# Reading the interface of a minibinder against RsfS

A tryptophan on a β-strand, its broad ring available to a partner, marks this site on the ribosomal silencing factor RsfS from the Cyanobacteriota/Melainabacteria group. The binder is a helical protein of 84 residues. All structures and effects described here are computed, not measured.

Target sequence: MENREKLADLEKAEGESLREQRDTSDARLAAYAAANACEEKKAKSVVVLDVSKVTLLADYFVIAGAESAAQVRAIVDNVDDKLRGLGSKPKSIEGKGEGRWVLLDFGHVIVHVLQEKERSFYKIEQFWNHALIVDRQDWVQD

Starting binder: MSEEEVKRIREEIREKIEEILKRGEITEEEIEELQKLLREVGRENFLKEMAEMIREDEGTNPGIIPILMFLDPKLVVMLMKLMQ

Computed backbone of the complex, before any changes:
Amino acid sequence: MENREKLADLEKAEGESLREQRDTSDARLAAYAAANACEEKKAKSVVVLDVSKVTLLADYFVIAGAESAAQVRAIVDNVDDKLRGLGSKPKSIEGKGEGRWVLLDFGHVIVHVLQEKERSFYKIEQFWNHALIVDRQDWVQD
Amino acid sequence: MSEEEVKRIREEIREKIEEILKRGEITEEEIEELQKLLREVGRENFLKEMAEMIREDEGTNPGIIPILMFLDPKLVVMLMKLMQ
């Protein structure tokens, strides 16, 4: 009896500790690499959001704008190439054919590459808590 | 799942989304609640409700997309295709 209750308490505490102290360093490195890959292709307004405390779907969102479908696809290809080089393969890539809004799902990192007209129309920054934004100086590579 | 249960869940989704849009912000608790409803009703029915809301009031469209980004990123692309 005592050992089972103590074990259950440990499992509960461990679960809560893991959630509170969840190590996101692999996801962070992938998100930062994706953001830099976007900037290499002259993406507009690249934003990295740390969503690890807000949703269980992912730890980071990376959002990048482009001026054309061709630029969207170039950014997407570079992100895909760079993250594959880090050992991260996408679970899916959606929307690439049209090049209006492409989603790359790497699991704990979700990358959105969209034309600026879509970004403006949907006002996607409206509900972003600005406290989620990772400072550009934390992720940019020189 | 029965048609009546689907309609009830869709109504709950609508009510929650309308309140979020009115307030102009979403909380972690609301994200978790919507994700639970999304799992219960499925992507197709969730998107049908979003499309109906937009059809009724086109002004809801810009607010719905950021909400979907937190719930299920595939919904964003699916909704955009549906609304073309």
């Amino acid at each position: 009896m005592e050992n089972r209750e103590k074990l259950a308490d440990l499992e509960k505490a461990e679960g809560e500790s893991l959630r509170e102290q969840r190590d996101t360093s692999d996801a962070r490195l992938a998100a930062y690499a994706a953001a830099n890959a976007c900037e290499e292709k002259k993406a507009k307004s690249v934003v990295v959001l740390d969503v690890s405390k807000v949703t269980l779907l992912a730890d980071y969102f990376v959002i990048a704008g482009a001026e054309s479908a061709a630029q969207v696809r170039a950014i997407v290809d570079n992100v895909d190439d760079k993250l594959r080089g880090l050992g991260s393969k996408p679970k899916s890539i959606e929307g690439k054919g049209e090049g209006r809004w492409v989603l790359l799902d790497f699991g704990h990192v979700i990358v959105h590459v969209l034309q600026e007209k879509e970004r403006s129309f949907y006002k996607i920054e409206q509900f972003w808590n600005h406290a989620l934004i990772v400072d550009r100086q934390d992720w940019v590579q020189d | 799942m029965s048609e009546e249960e689907v309609k009830r869940i869709r109504e709950e989704i609508r009510e929650k989304i309308e309140e979020i849009l009115k307030r102009g912000e979403i909380t972690e608790e609301e994200i978790e609640e919507l994700q639970k409803l999304l799992r219960e009703v499925g992507r197709e029915n969730f998107l049908k409700e979003m499309a109906e809301m937009i059809r009724e009031d086109e002004g809801t469209n810009p607010g719905i997309i950021p909400i979907l980004m937190f719930l299920d990123p595939k919904l964003v692309v699916m909704l955009m295709k549906l609304m073309q």

Each candidate is built on and compared with the reference, the best design so far.

## E28D/P66L

The binder's Glu28, in helix 2, rests against target Val54, and Pro66, in helix 4, meets target Ile124 and Phe127. What follows from shortening the acid and replacing the proline with leucine?

The candidate scores below the reference. It cannot be placed reliably on the target, so its contacts explain nothing, and either swap could be responsible.

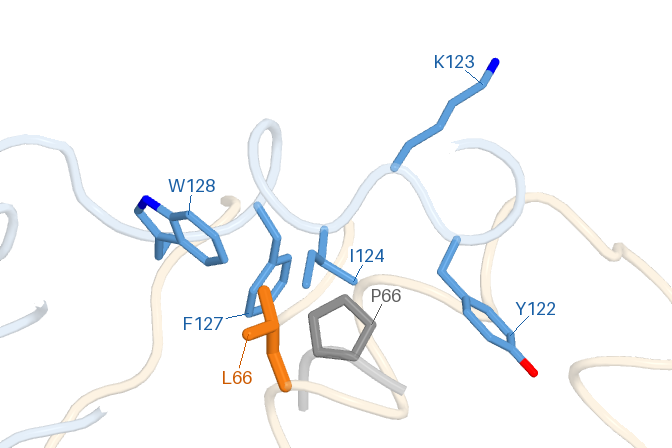
P66L near target Ile124, Phe127 and Trp128, with the old side chain gray, the new one orange and target residues blue. Only one of the repeated predictions is pictured each time, with dashes for its possible hydrogen bonds; the text counts only contacts that most of the models share.

## L71Y/K74Y

Binder Leu71 only grazes target Leu57, as Lys74 in helix 5 does target Ser92 and Leu103. How do tyrosines fare here?

They are expected to reduce affinity. Tyr71 remains peripheral, while Tyr74 lies across target Ser92, Glu94 and Leu103 and hydrogen-bonds to Asp105. However, binder Glu28 and Gln35 lose their hold on target Val54 and Thr55, which may outweigh the gains.

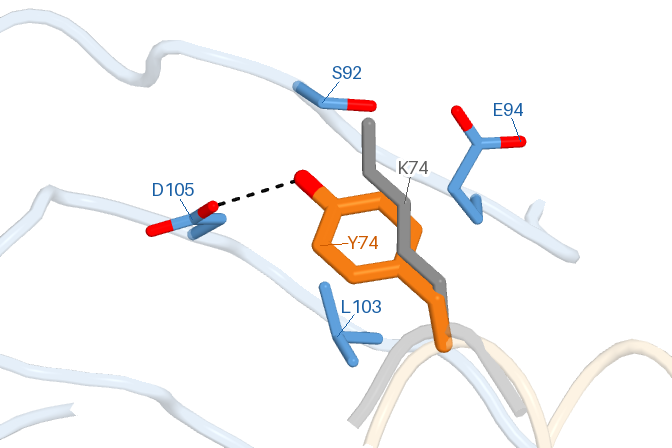
K74Y beside target Ser92, Glu94, Leu103 and Asp105.

## I65L/Q84M

Binder Ile65, in helix 4, touches target Trp101 and Tyr122, and the terminal Gln84 hydrogen-bonds to target Glu98. Do leucine and methionine change the picture?

The prediction is about level. Leu65 keeps the same aromatic partners, as suits a similar hydrocarbon, and Met84 trades the hydrogen bond for contact with target Arg100.

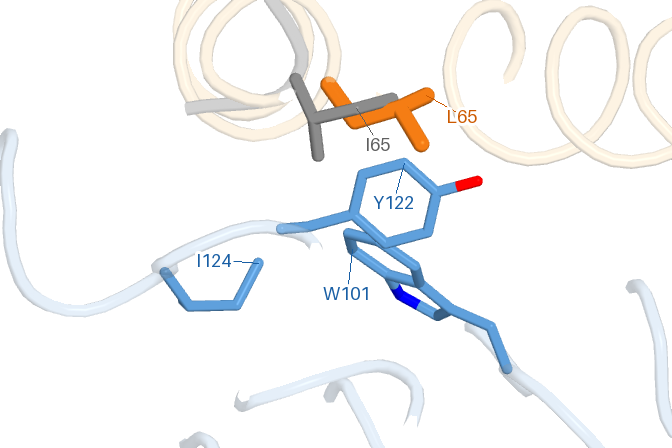
I65L with target Trp101, Tyr122 and Ile124.

## M69Y

From helix 4, binder Met69 reaches target Ile63, Trp101, His112 and Ile124. What does a tyrosine do in this hollow?

It comes out behind in the prediction. Tyr69 hydrogen-bonds to target His112 and meets Trp128, but gives up Ile63, Trp101 and Ile124, and binder helix 2 loses contacts too. A rigid ring probably follows the hollow less well than flexible methionine.

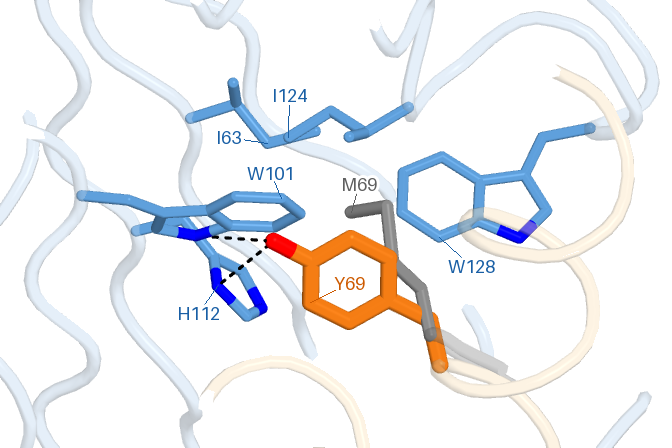
M69Y among target Ile63, Trp101, His112, Ile124 and Trp128.

## I31K/P66K

Binder Ile31, in helix 2, leans on target Val54, and Pro66 on target Ile124 and Phe127. What if both become lysine?

Predicted affinity falls, and no dependable binding arrangement emerges. Charges on these nonpolar patches would plausibly be costly, though the swaps cannot be judged separately.

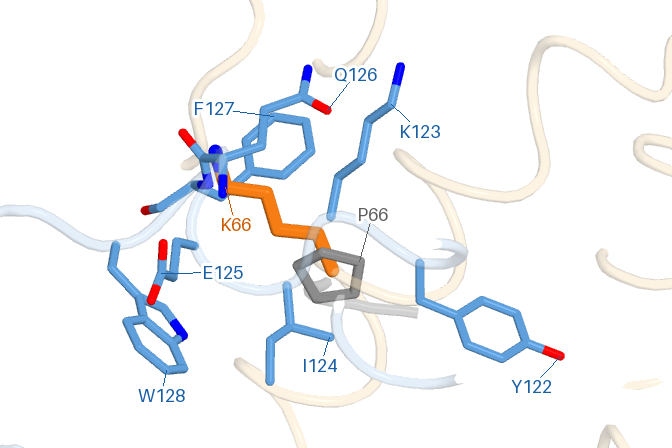
P66K laid onto the reference's pose, near target Ile124, Phe127 and Trp128.

## Q35N/P62W

Binder Gln35 hydrogen-bonds to target Thr55, and Pro62, in the loop before helix 4, touches target Tyr122. How does a shorter amide paired with a tryptophan compare?

The candidate roughly ties with the reference. Asn35 finds no lasting partner, and Trp62 settles against target Phe121. Gains and losses may cancel, or neither position may matter much.

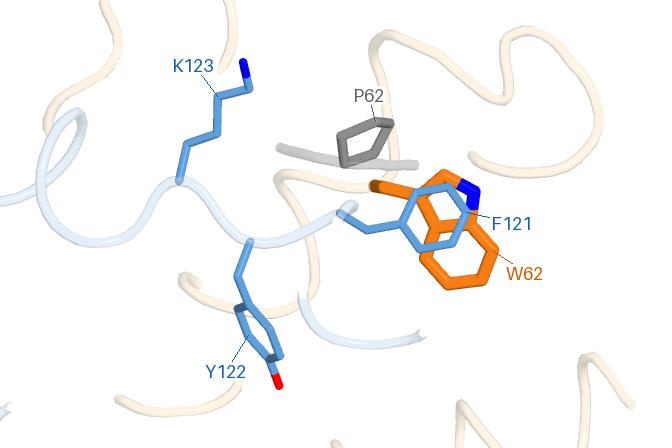
P62W near target Phe121, Tyr122 and Lys123.

## I67E/F70Y

In helix 4, binder Ile67 has no consistent target partner. Phe70 nestles among target Val54, Phe61, Trp128 and Leu132, its backbone hydrogen-bonded to Thr55. What comes of adding an acid and a hydroxyl?

The candidate scores far below the reference, and its position on the target is uncertain. Both swaps bring polarity to a largely nonpolar helix, a possible cause.

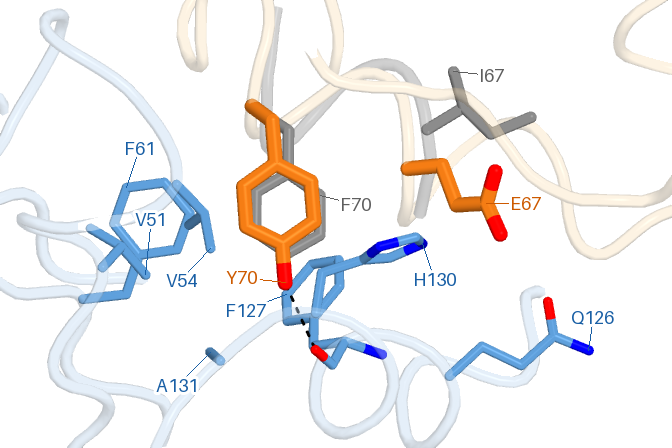
F70Y/I67E with target Val54, Phe61 and Phe127.

## F70M/L71Y

Binder Phe70 occupies the pocket by target Phe61 and Trp128, while Leu71 skims target Leu57. What happens when the aromatic ring moves one position along?

This pair is expected to reduce affinity sharply, and the model offers no trustworthy complex to inspect. Both candidates carrying Tyr71 have fallen behind, but neither isolates it.

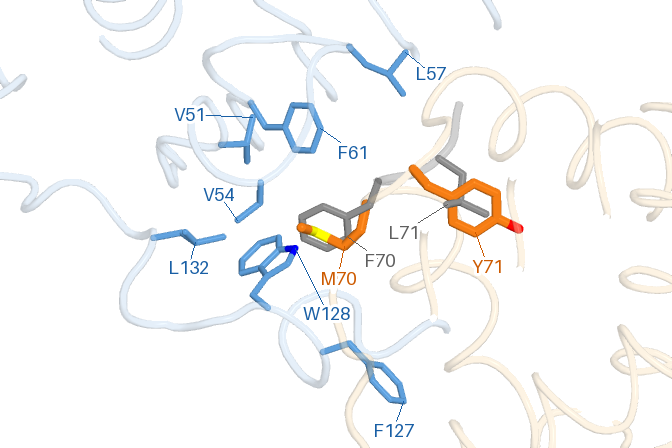
F70M/L71Y near target Val54, Leu57, Phe61 and Trp128.

## Q35H/F70Y

Binder Gln35 and the backbone of Phe70 both hydrogen-bond to target Thr55, with the Phe70 ring in its pocket. How do histidine and tyrosine perform together?

Predicted affinity is essentially unchanged. His35 touches target Leu57, and Tyr70 keeps Val54 and the backbone bond while losing the other pocket contacts. Tyrosine is tolerated in this pairing, which casts suspicion on Glu67 in I67E/F70Y.

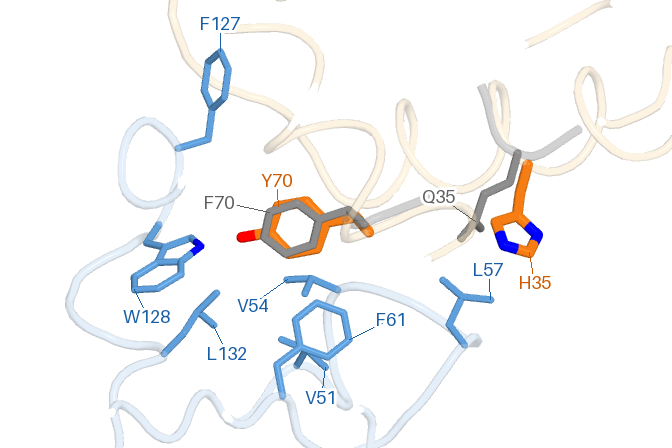
F70Y/Q35H beside target Val54, Leu57, Phe61 and Trp128.

## P73T

Binder Pro73, at the start of helix 5, sits against target Leu57 and Ile110. What does threonine make of this spot?

The swap is expected to enhance affinity, and this candidate becomes the reference. Thr73 keeps target Ile110 and exchanges Leu57 for Leu103. A small, uncharged, branched side chain seems to suit these strand residues, and removing proline may also let the backbone adjust.

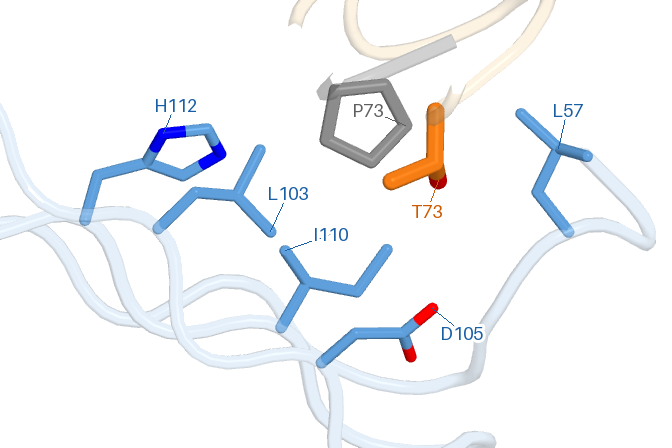
P73T with target Leu57, Leu103, Asp105 and Ile110.

## L21Y/M80F

Binder Leu21, in helix 1, touches target Phe127, and Met80, in helix 5, touches target Trp101. How do aromatic rings fare against these aromatic partners?

The candidate comes out far behind in the prediction. Yet Tyr21 keeps target Phe127, adds Lys123 and hydrogen-bonds to the Phe121 backbone, while Phe80 meets Glu94 and Trp101. The contacts do not account for the drop.

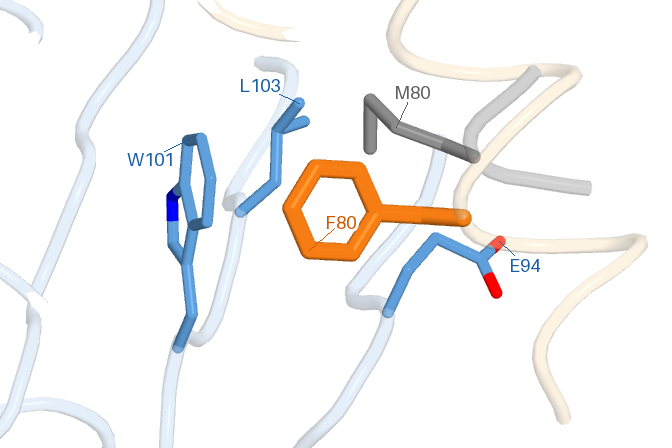
M80F near target Glu94, Trp101 and Leu103, with the old binder laid onto the new pose.

## P62N/F70M

In the Thr73 reference, binder Pro62 merely brushes target Tyr122. Phe70 contacts target Val54, Phe61 and Leu132 and makes its backbone bond to Thr55. What do asparagine and methionine bring?

Together they score above the reference, and both are carried forward. Asn62 lightly touches target Lys123, Gln126 and Phe127. Met70 keeps the backbone bond and fits against Thr55, Phe61 and Trp128, while binder Met80 gains target Glu94. A flexible chain may suit the pocket, but Met70 also appeared in the poor F70M/L71Y candidate, so context matters and the credit stays with the pair.

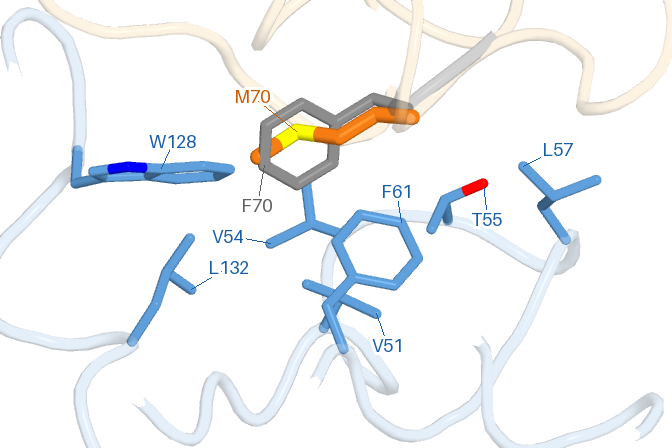
F70M among target Val54, Thr55, Phe61, Trp128 and Leu132.

## I20E

Binder Ile20, in helix 1, makes only glancing contact with target Phe127. What is the effect of glutamate there?

Predicted affinity drops steeply. Glu20 is just as marginal a contact, but the binder shifts, Ile31 leaves target Val54, and Met80 leaves target Glu94 and Leu103. The isoleucine may support the binder's own fold, or a charge may be unwelcome beside the phenyl ring.

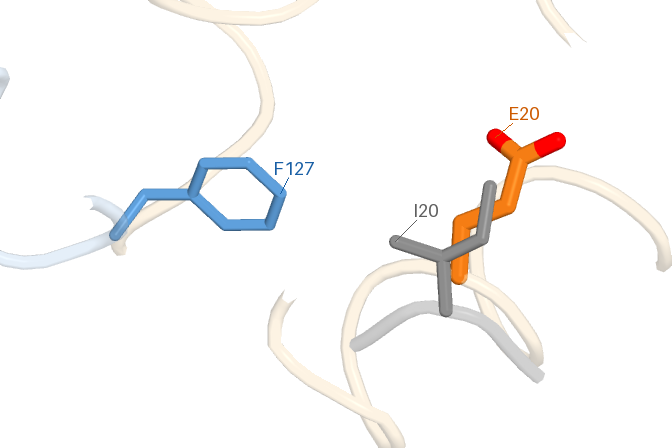
I20E next to target Phe127.

## I65V/V77E

Binder Ile65 lies against target Trp101 and Tyr122, and Val77, in helix 5, against target Glu94. What results from trimming the first and making the second acidic?

The candidate comes out ahead in the prediction and takes over as the reference. Val65 keeps both aromatic partners and adds target Ile124. Glu77 hydrogen-bonds to target Ser92, although it sits near the like charges of Glu94 and Asp105. A snugger fit or the new bond may outweigh that repulsion, but neither swap is tested alone.

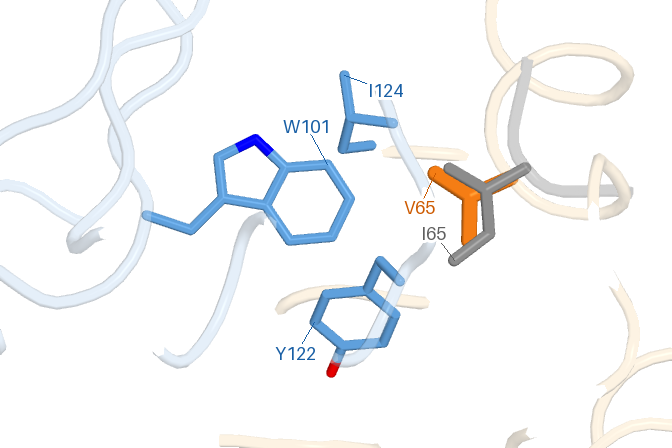
I65V with target Trp101, Tyr122 and Ile124.

## M69F

Binder Met69 now contacts target Phe61, His112 and Trp128. How does a ring without tyrosine's hydroxyl fare?

It scores far below the reference. Phe69 meets target Trp101, His112 and Trp128, but the binder moves, and its Asn62, Pro66 and Thr73 lose target Lys123, Trp128 and Leu103, respectively. Since tyrosine also falls behind, the ring's bulk and stiffness are the likely problem.

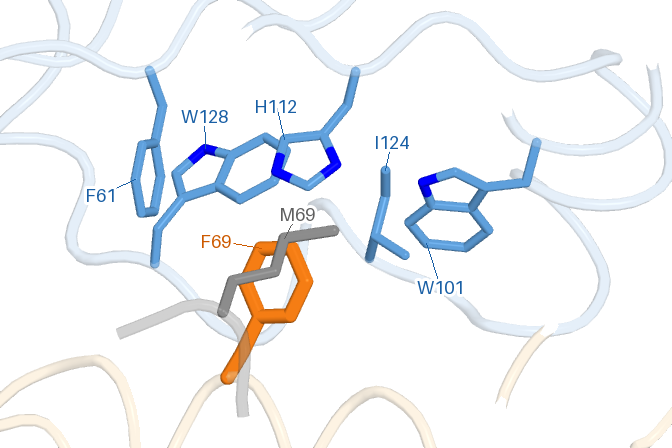
M69F among target Phe61, Trp101, His112, Ile124 and Trp128.

## T73E

Binder Thr73 rests on target Leu103 and Ile110. What happens with glutamate in its place?

A large loss of affinity is predicted. Glu73 gives up both nonpolar contacts and approaches target Asp105. Unlike Glu77, it gains no hydrogen bond that might offset the repulsion.

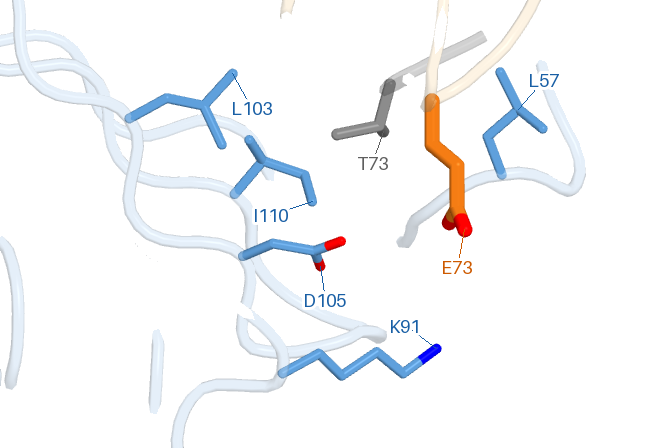
T73E near target Leu103, Asp105 and Ile110.

## G63Y

Binder Gly63, in the loop before helix 4, lies at the fringe of target Lys123 and Phe127. What does a large side chain do here?

The candidate comes out behind in the prediction, even though Tyr63 lies against target Lys123, Gln126 and Phe127. The contacts give no explanation, but the loop may need glycine's backbone freedom.

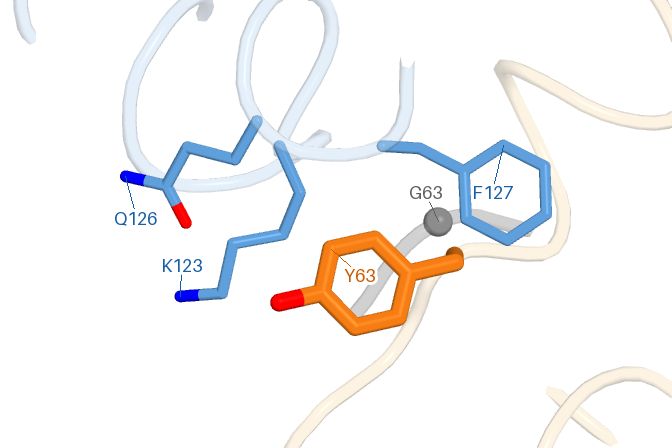
G63Y beside target Lys123, Gln126 and Phe127.

## E58R

Binder Glu58, also in a loop, has only faint contact with target Phe121. What does reversing its charge do?

The swap is expected to reduce affinity greatly. The binder adopts a different pose, with Arg58 just reaching target Arg100. Altered electrostatics may be involved, though so light a contact hardly explains the rearrangement.

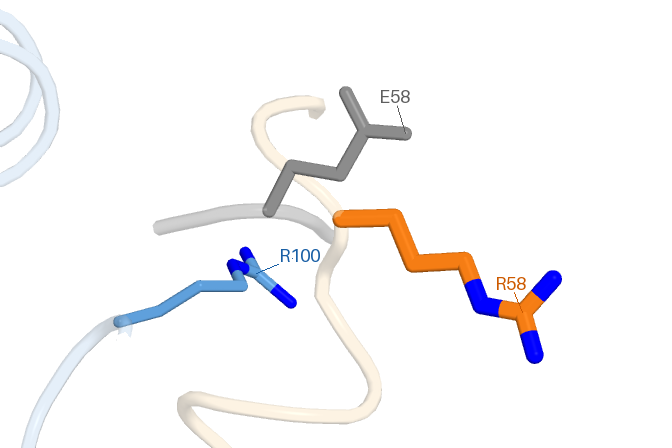
E58R near target Arg100, with the old binder laid onto the new pose.

## The resulting design

The best design is the I65V/V77E candidate, which carries P62N/I65V/F70M/P73T/V77E relative to the start. It scores far above the starting binder, and its interface is predicted with confidence.

Final binder: MSEEEVKRIREEIREKIEEILKRGEITEEEIEELQKLLREVGRENFLKEMAEMIREDEGTNNGIVPILMMLDTKLVEMLMKLMQ

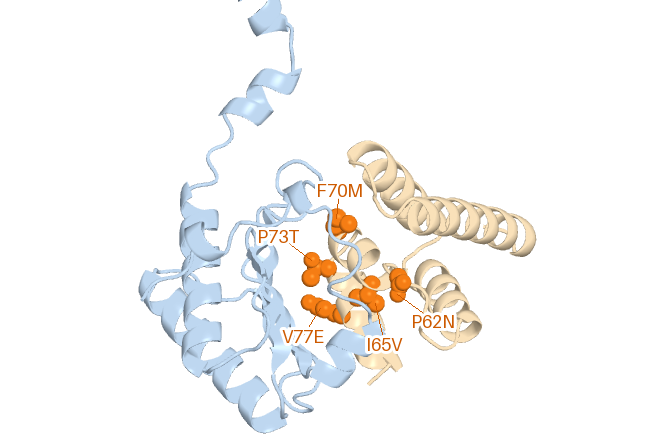
The final complex, with the target pale blue, the binder pale orange and side chains that differ from the start as orange spheres.

## What this target wants

The predictions favor a mostly nonpolar face on binder helices 4 and 5, built from compact or flexible side chains. Val65 meets target Trp101, Tyr122 and Ile124, and Pro66 meets target Ile124, Phe127 and Trp128. Met69 and Met70 fit against target Phe61 and Trp128, with the backbone at 70 bonded to Thr55. Position 69 prefers methionine to either ring tried, whereas the choice at 70 depends on accompanying swaps.

Along the target's strands, the models favor small, uncharged Thr73 against Leu103 and Ile110, with binder Val76 and Met80 covering Trp101 and Leu103. Polar residues fit at the edge, where binder Glu77 bonds to target Ser92 and Lys81 forms a salt bridge with target Glu94. On the flanks, binder Ile20, Leu21 and Ile67 cover target Phe127, while binder Glu28 and Ile31 rest against target Val54.

The single swaps argue against aromatic rings at binder positions 63 and 69, glutamate at 20 or 73, and arginine at 58. Paired swaps suggest, less firmly, keeping Pro66 and avoiding Glu67 and Tyr71. Added contacts are an unreliable guide here, since several larger residues touch more of the target and still lower the predicted affinity.